# Side-chain changes in a minibinder against a bacterial YdhG-like domain-containing protein

The target was a bacterial YdhG-like domain-containing protein.

Target sequence: MAQIKTHASAASVDSFIAAVPDARRRADAESLRTLLEDVSGCAAKMWGPTIIGFGSYHYRYDSGHEGDMAMIGFSPRKANLVLYFPRDFEGADALVAQLGKLKAGKGCLYVNRLSDLDGDRLADFARRSVAHMRATYPTTD

Starting binder sequence: ENYADAFEKFVLKNAKEDITVMRIYDMDEDGNEVQIRIFTFKDGSSIEVIFPEKITEKEFLELIEEAKKIIESR

This is the structural model for those sequences.
């Protein structure tokens, strides 16, 4: 069902992760934050109320509308971890198929636990995603 | 043009200030994908609008009216 939710201001990344109720989800969020900070060289920032993002890229739609979004990010959700890892580069589908237990959505990947994935392959995929974004769009830290 | 894009255009056209929009995907409780638009105002507050894959015209118009009230209240 369609709905609107209003949010005051985004918390800090530290406060947001600390407020995640499930300890396993919190631990996975901290591990993924560390991984993506290392891979991107960018400090984690909140993008909206629930997305932890790293770096920024600029987009412009054909309508002339433009904006910024995190190059790569994730959200620790109630049901799973949502990975916003760009994968519109050559060979991405094959790499995703080798990551482990996940569901590939239209714009993201859904994972129950980080331990369901191969850590080295996940790090490699994230590096490729960030490199792709830096090669494709104007980016900033 | 889908309802999420139409809603976004309405908000951007009618906002009283420059706002930013984020377009993201998520999954609902039943495992169905949804589109999310997050509009962030200058004070850092935001509205998060969730569009399931199937949305009726009535639901869309109700979202428009709710958004209008939020924008007018600022």

All structures and effects on binding described here were computed, and experiments might show something different.

## Ile50 to Ala and Pro52 to Lys

Changing binder Ile50 to Ala and Pro52 to Lys left predicted binding about the same. Ile50, in the third strand, had paired its backbone with target Gln3 and lain against Gln3 and Lys5, while Pro52, in the following loop, had rested on target Met1 and Ala2. Both replacements only grazed the target. A new salt bridge from binder Glu48 to target Arg77 may have compensated. The starting design remained the parent, the best design so far.

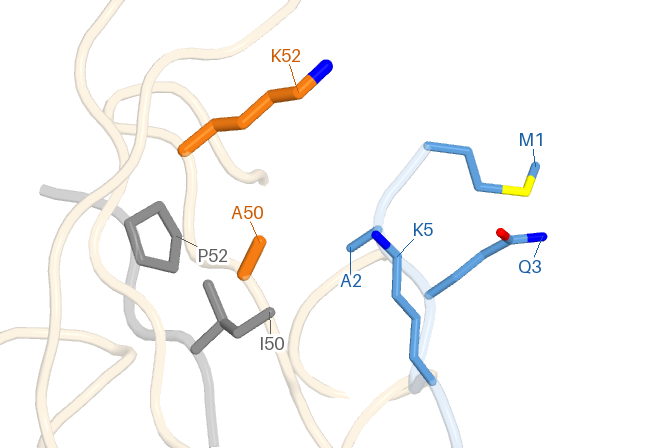
Ile50 to Ala and Pro52 to Lys, with old side chains in gray, new ones in orange and target Met1, Ala2, Gln3 and Lys5 in blue. Each close-up shows one of several predicted models, with close polar atoms joined by dashes; the description keeps to bonds found in a majority of the models.

## Ile24 to Val, Glu33 to Gly and Ser46 to Ala

Together, Ile24 to Val, Glu33 to Gly and Ser46 to Ala were predicted to diminish binding. The original residues, one in each strand, had respectively touched target Ile51, hydrogen-bonded to target Lys106 and Tyr110, and paired with the backbone of target His7. The variant could not be placed reliably, so the cost of shortening each side chain remained unknown. It was discarded.

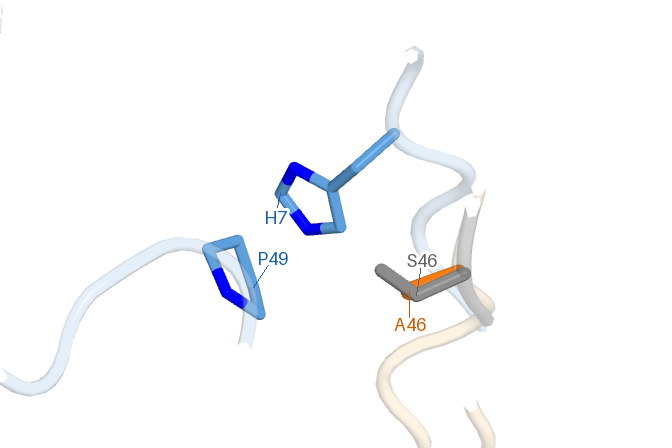
Ser46 to Ala beside target His7 and Pro49.

## Met27 to Trp

The single change Met27 to Trp was inferior by the score. This first-strand methionine had lain against target Lys103 and Tyr110. A rigid indole may have been harder to accommodate in this parent, but no dependable model of the complex emerged to confirm it. The parent was retained.

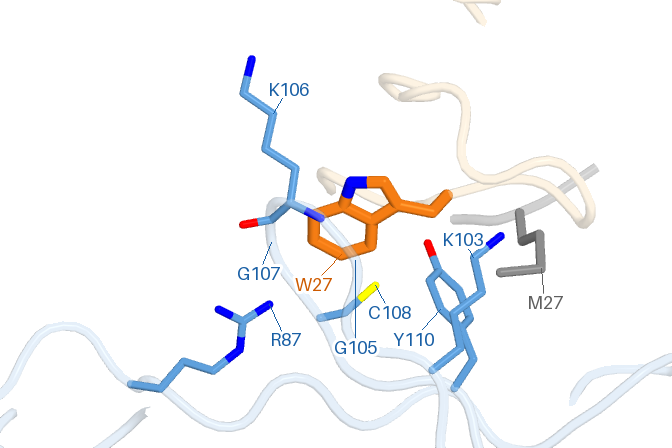
Met27 to Trp, overlaid on the parent's pose, near target Lys103 and Tyr110.

## Phe7 to Trp, Glu33 to Ala and Ile47 to Asn

Predicted binding diminished with Phe7 to Trp, Glu33 to Ala and Ile47 to Asn. Binder Phe7, in the first helix, had contacted target Ile4, and Ile47, in the third strand, target Thr6. Alanine could not supply the side-chain hydrogen bonds of Glu33, but the binding mode was uncertain and no single change could be blamed. None was kept.

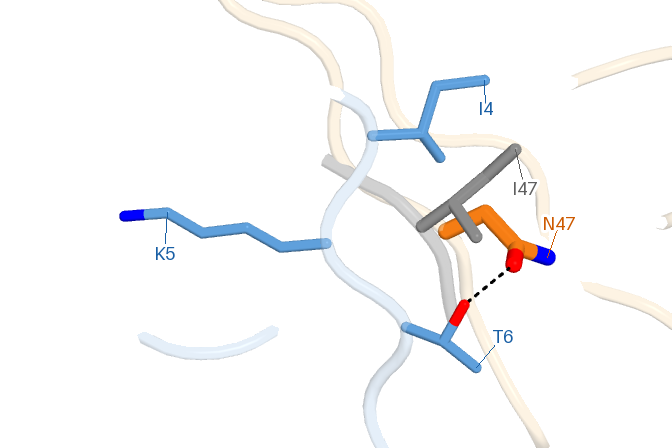
Ile47 to Asn beside target Ile4, Lys5 and Thr6.

## Glu8 to Arg, Met22 to Val and Met27 to Gln

A step combining Glu8 to Arg, Met22 to Val and Met27 to Gln scored about level with the parent, which stayed. Binder Arg8 settled against target Tyr61, while the shorter Val22 kept target Met69 but lost Trp47. Binder Gln27 remained beside target Tyr110 and exchanged contact with Lys103 for a hydrogen bond to Asn80. Gains and losses may have cancelled.

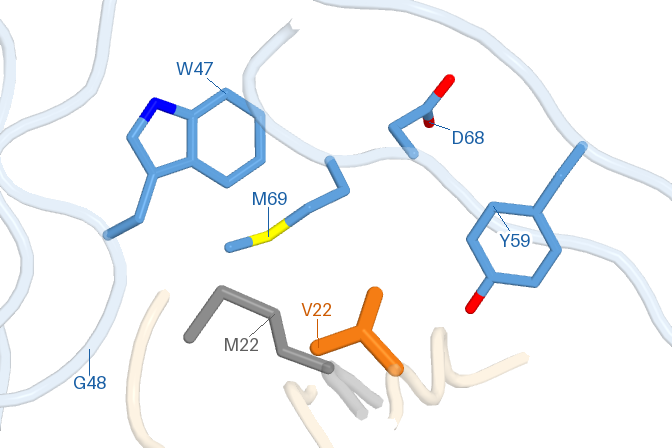
Met22 to Val near target Trp47 and Met69.

## Val21 to Tyr and Leu63 to Met

Val21 to Tyr with Leu63 to Met made little difference to predicted binding and was not adopted. Binder Tyr21 preserved a backbone hydrogen bond to target Tyr59 and added contacts with Tyr61 and His65. In the second helix, Met63 still met target Ala2 and Ile4 but no longer Gln3.

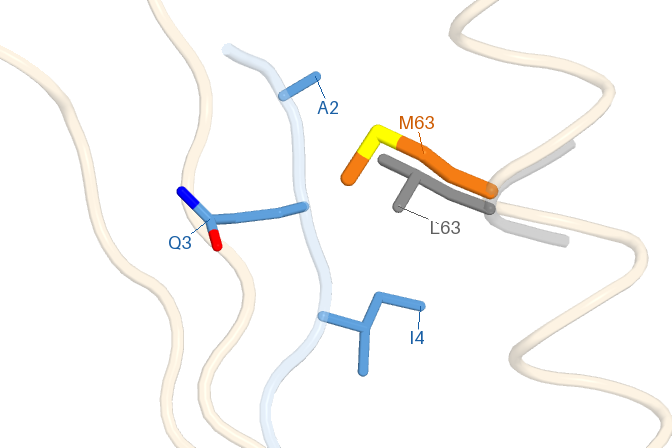
Leu63 to Met beside target Ala2, Gln3 and Ile4.

## Asp18 to Pro, Arg23 to Pro and Tyr25 to Phe

The variant carrying Asp18 to Pro, Arg23 to Pro and Tyr25 to Phe was comparable by the score. Binder loop position 18 had no stable target contact in either form, and Pro23 largely gave up the arginine's contact with target Tyr61. Phe25 lay against target Lys106 and Gly107 as tyrosine had, suggesting that the hydroxyl was dispensable. The parent was unchanged.

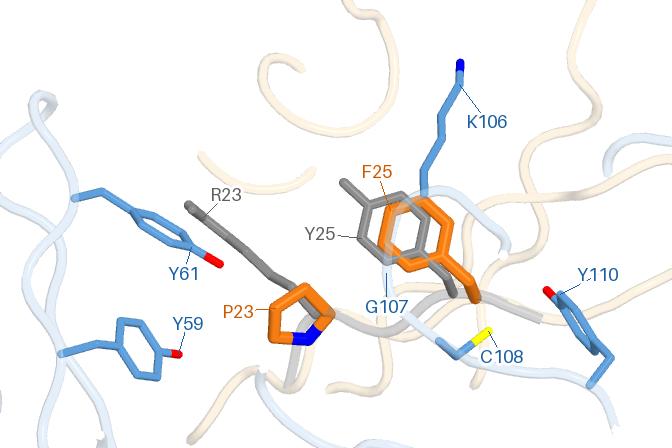
Tyr25 to Phe and Arg23 to Pro near target Tyr61, Lys106 and Gly107.

## Glu33 to Asp

Shortening Glu33 to Asp had no appreciable predicted effect. The glutamate had hydrogen-bonded to target Tyr110 and the backbone of Lys106, whereas aspartate formed a salt bridge with that lysine. The shorter acid apparently found an alternative way to hold the same loop. Glu33 stayed in the parent.

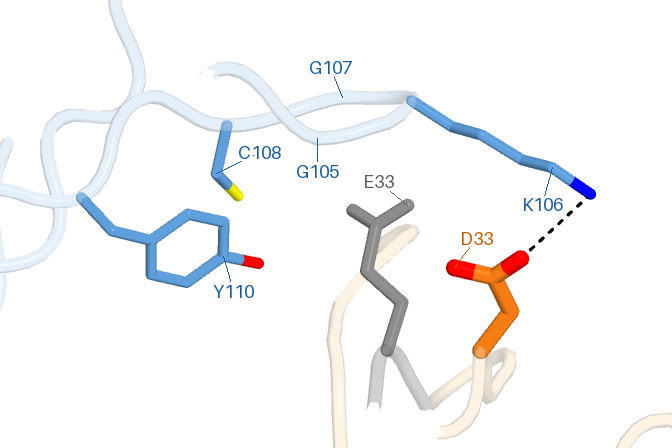
Glu33 to Asp beside target Gly105, Lys106 and Tyr110.

## Glu33 to Tyr and Glu48 to Asn

Glu33 to Tyr and Glu48 to Asn were jointly predicted to diminish binding greatly. Both removed a hydrogen-bonding carboxylate, the first facing target Lys106 and Tyr110, the second target His7. Without a trustworthy structure for the variant, the new contacts were unknown. The pair was dropped.

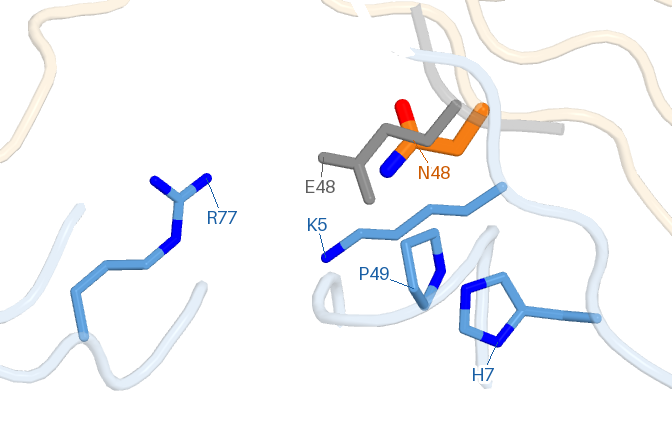
Glu48 to Asn near target Lys5, His7 and Arg77.

## Arg23 to Gln, Ile24 to Asp and Met27 to Trp

With Arg23 to Gln, Ile24 to Asp and Met27 to Trp, the design was far superior by the score and became the parent. Where binder Ile24 had offered only nonpolar contact with target Ile51, Asp24 formed a salt bridge with target Arg77 and a hydrogen bond to Tyr84. Binder Gln23 merely brushed the target, and Trp27 took over the methionine's contacts with target Lys103 and Tyr110.

A carboxylate pays heavily for leaving water, but a neighbouring cation and hydrogen-bond donor can repay that cost. Since Trp27 alone had been unfavorable, Asp24 seemed the likeliest contributor, although this step did not isolate it.

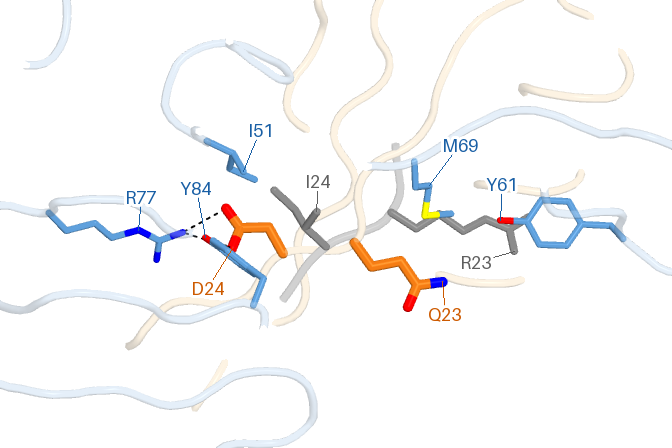
Ile24 to Asp and Arg23 to Gln near target Ile51, Tyr61, Arg77 and Tyr84.

## Asp5 to Glu and Tyr25 to Phe

Asp5 to Glu and Tyr25 to Phe were predicted to boost binding, and both were carried forward. In the first helix, the longer Glu5 reached target Tyr61, where aspartate had made no lasting contact. Phe25 kept the tyrosine's contacts, and binder Val21 gained a backbone pairing with target Asp68. The added reach may have helped, but the two changes were not tested separately.

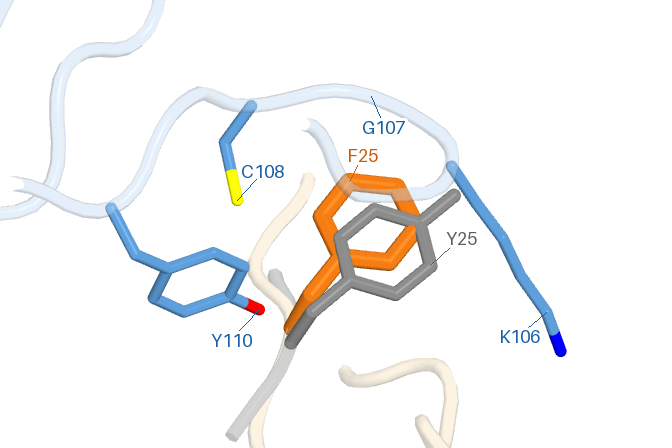
Tyr25 to Phe beside target Lys106, Gly107 and Cys108.

## Glu5 to Trp, Glu33 to Tyr and Ile70 to Trp

Introducing Glu5 to Trp, Glu33 to Tyr and Ile70 to Trp gave a design far inferior by the score. Binder Trp5 added contact with target His65, but Tyr33 only leaned on target Lys106, losing the glutamate's hydrogen bonds. In the second helix, Trp70 lost the isoleucine's contact with target Ile4. Aromatic bulk seemed a poor substitute for these interactions, and the parent stood.

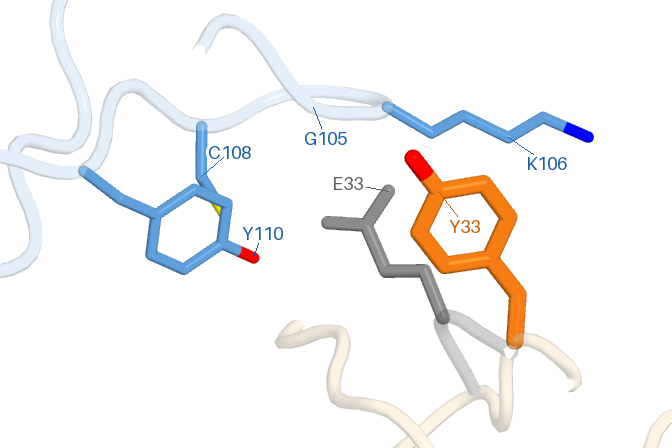
Glu33 to Tyr beside target Gly105, Lys106 and Tyr110.

## Ala67 to Ile

Ala67 to Ile, in the second helix, diminished predicted binding and was rejected. The larger side chain still only skimmed target Ile4, while binder Ile47 lost its contact with that residue. The branched isoleucine may have crowded its neighbours without adding useful surface.

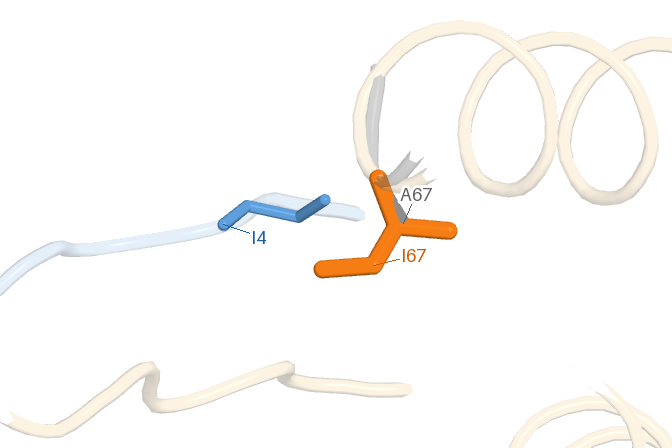
Ala67 to Ile beside target Ile4.

## Trp27 to Met and Ile50 to Glu

A large drop in predicted binding followed Trp27 to Met and Ile50 to Glu. Binder Met27 touched the same target residues as tryptophan had. Glu50 gained a salt bridge to target Lys5 but lost the isoleucine's packing and backbone pairing with target Gln3, and the first helix shed contacts with target Tyr59 and Tyr61. Because Ala50 had earlier been tolerated without that pairing, its loss alone was an unlikely explanation. Neither change was kept.

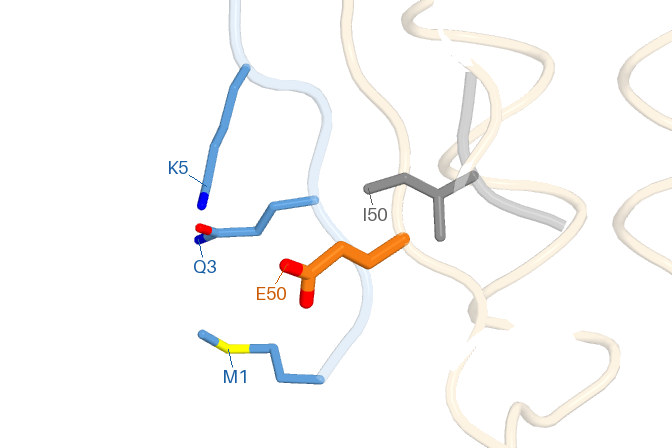
Ile50 to Glu near target Met1, Gln3 and Lys5.

## Asp24 to Leu, Arg37 to Ala and Glu59 to Met

By the score, the combination of Asp24 to Leu, Arg37 to Ala and Glu59 to Met was far inferior, so the parent remained. Binder Leu24 still nestled against target Ile51 and Tyr84 but could form neither the salt bridge to Arg77 nor the hydrogen bond to Tyr84. Binder positions 37 and 59 had little or no target contact before or after. This pointed to the lost carboxylate at position 24, though indirect effects were possible.

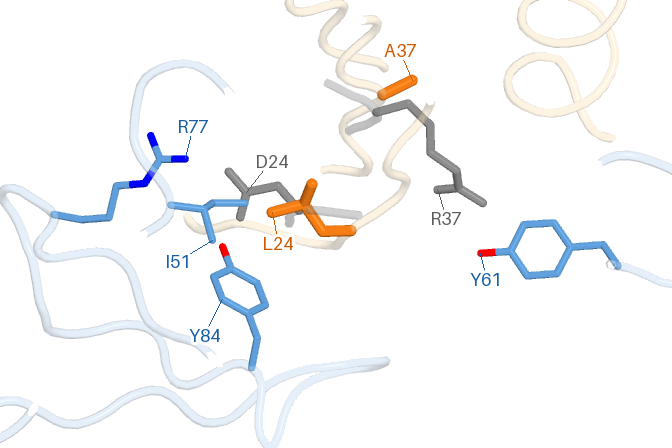
Asp24 to Leu and Arg37 to Ala with target Ile51, Arg77 and Tyr84.

## Glu48 to Ala

Glu48 to Ala was superior by the score and was adopted. Alanine preserved the backbone pairing with target Lys5 while giving up packing against it and the hydrogen bond to target His7. Binder Ile47 gained contact with target Thr6, and binder Leu12 and Glu59 with target Glu66 and Ala2, respectively. A small side chain may have let the interface settle, although the local contacts did not explain the gain.

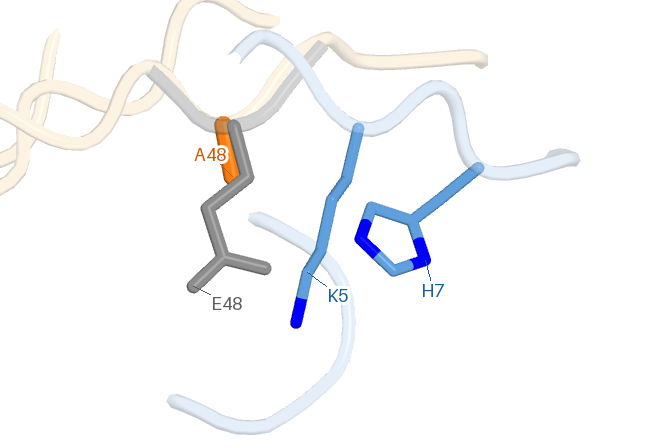
Glu48 to Ala beside target Lys5 and His7.

## The resulting design and the target's preferences

The best design overall carried Asp5 to Glu, Arg23 to Gln, Ile24 to Asp, Tyr25 to Phe, Met27 to Trp and Glu48 to Ala. It was far superior to the start by the score, and its interface was predicted with confidence.

Final binder sequence: ENYAEAFEKFVLKNAKEDITVMQDFDWDEDGNEVQIRIFTFKDGSSIAVIFPEKITEKEFLELIEEAKKIIESR

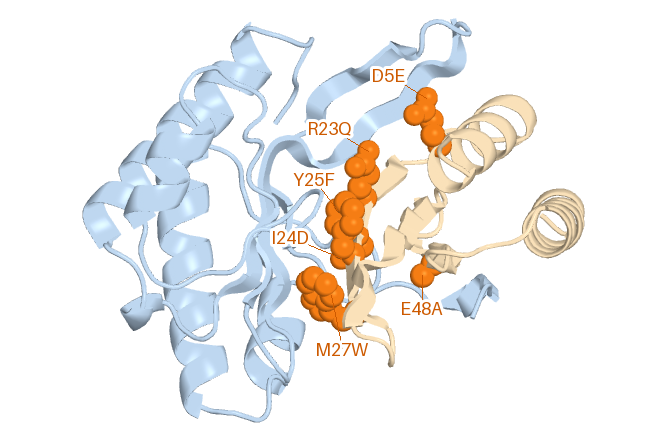
The final complex, with the target in pale blue, the binder in pale orange and side chains that differ from the start as orange spheres.

The predictions favored acids at two binder positions: Asp24, facing target Arg77 and Tyr84, and Glu33, facing target Lys106 and Tyr110, where aspartate was also tolerated. Nearby, aromatic binder residues 25 and 27 covered the target surface from Lys103 to Tyr110, although Trp27 was favored only alongside Gln23 and Asp24. Glutamates at binder positions 5 and 8 engaged the patch formed by target Tyr59 and Tyr61.

Along target Gln3 to His7, the best model paired its backbone through binder positions 46, 48 and 50, with alanine preferred to glutamate at 48. Aliphatic binder residues 47, 49, 63 and 70 surrounded target Ile4. The predictions argued against enlarging binder Ala67 to isoleucine and, on evidence from combined changes only, against removing the acid at 24 or 33, placing glutamate at 50 or putting tryptophan at 70.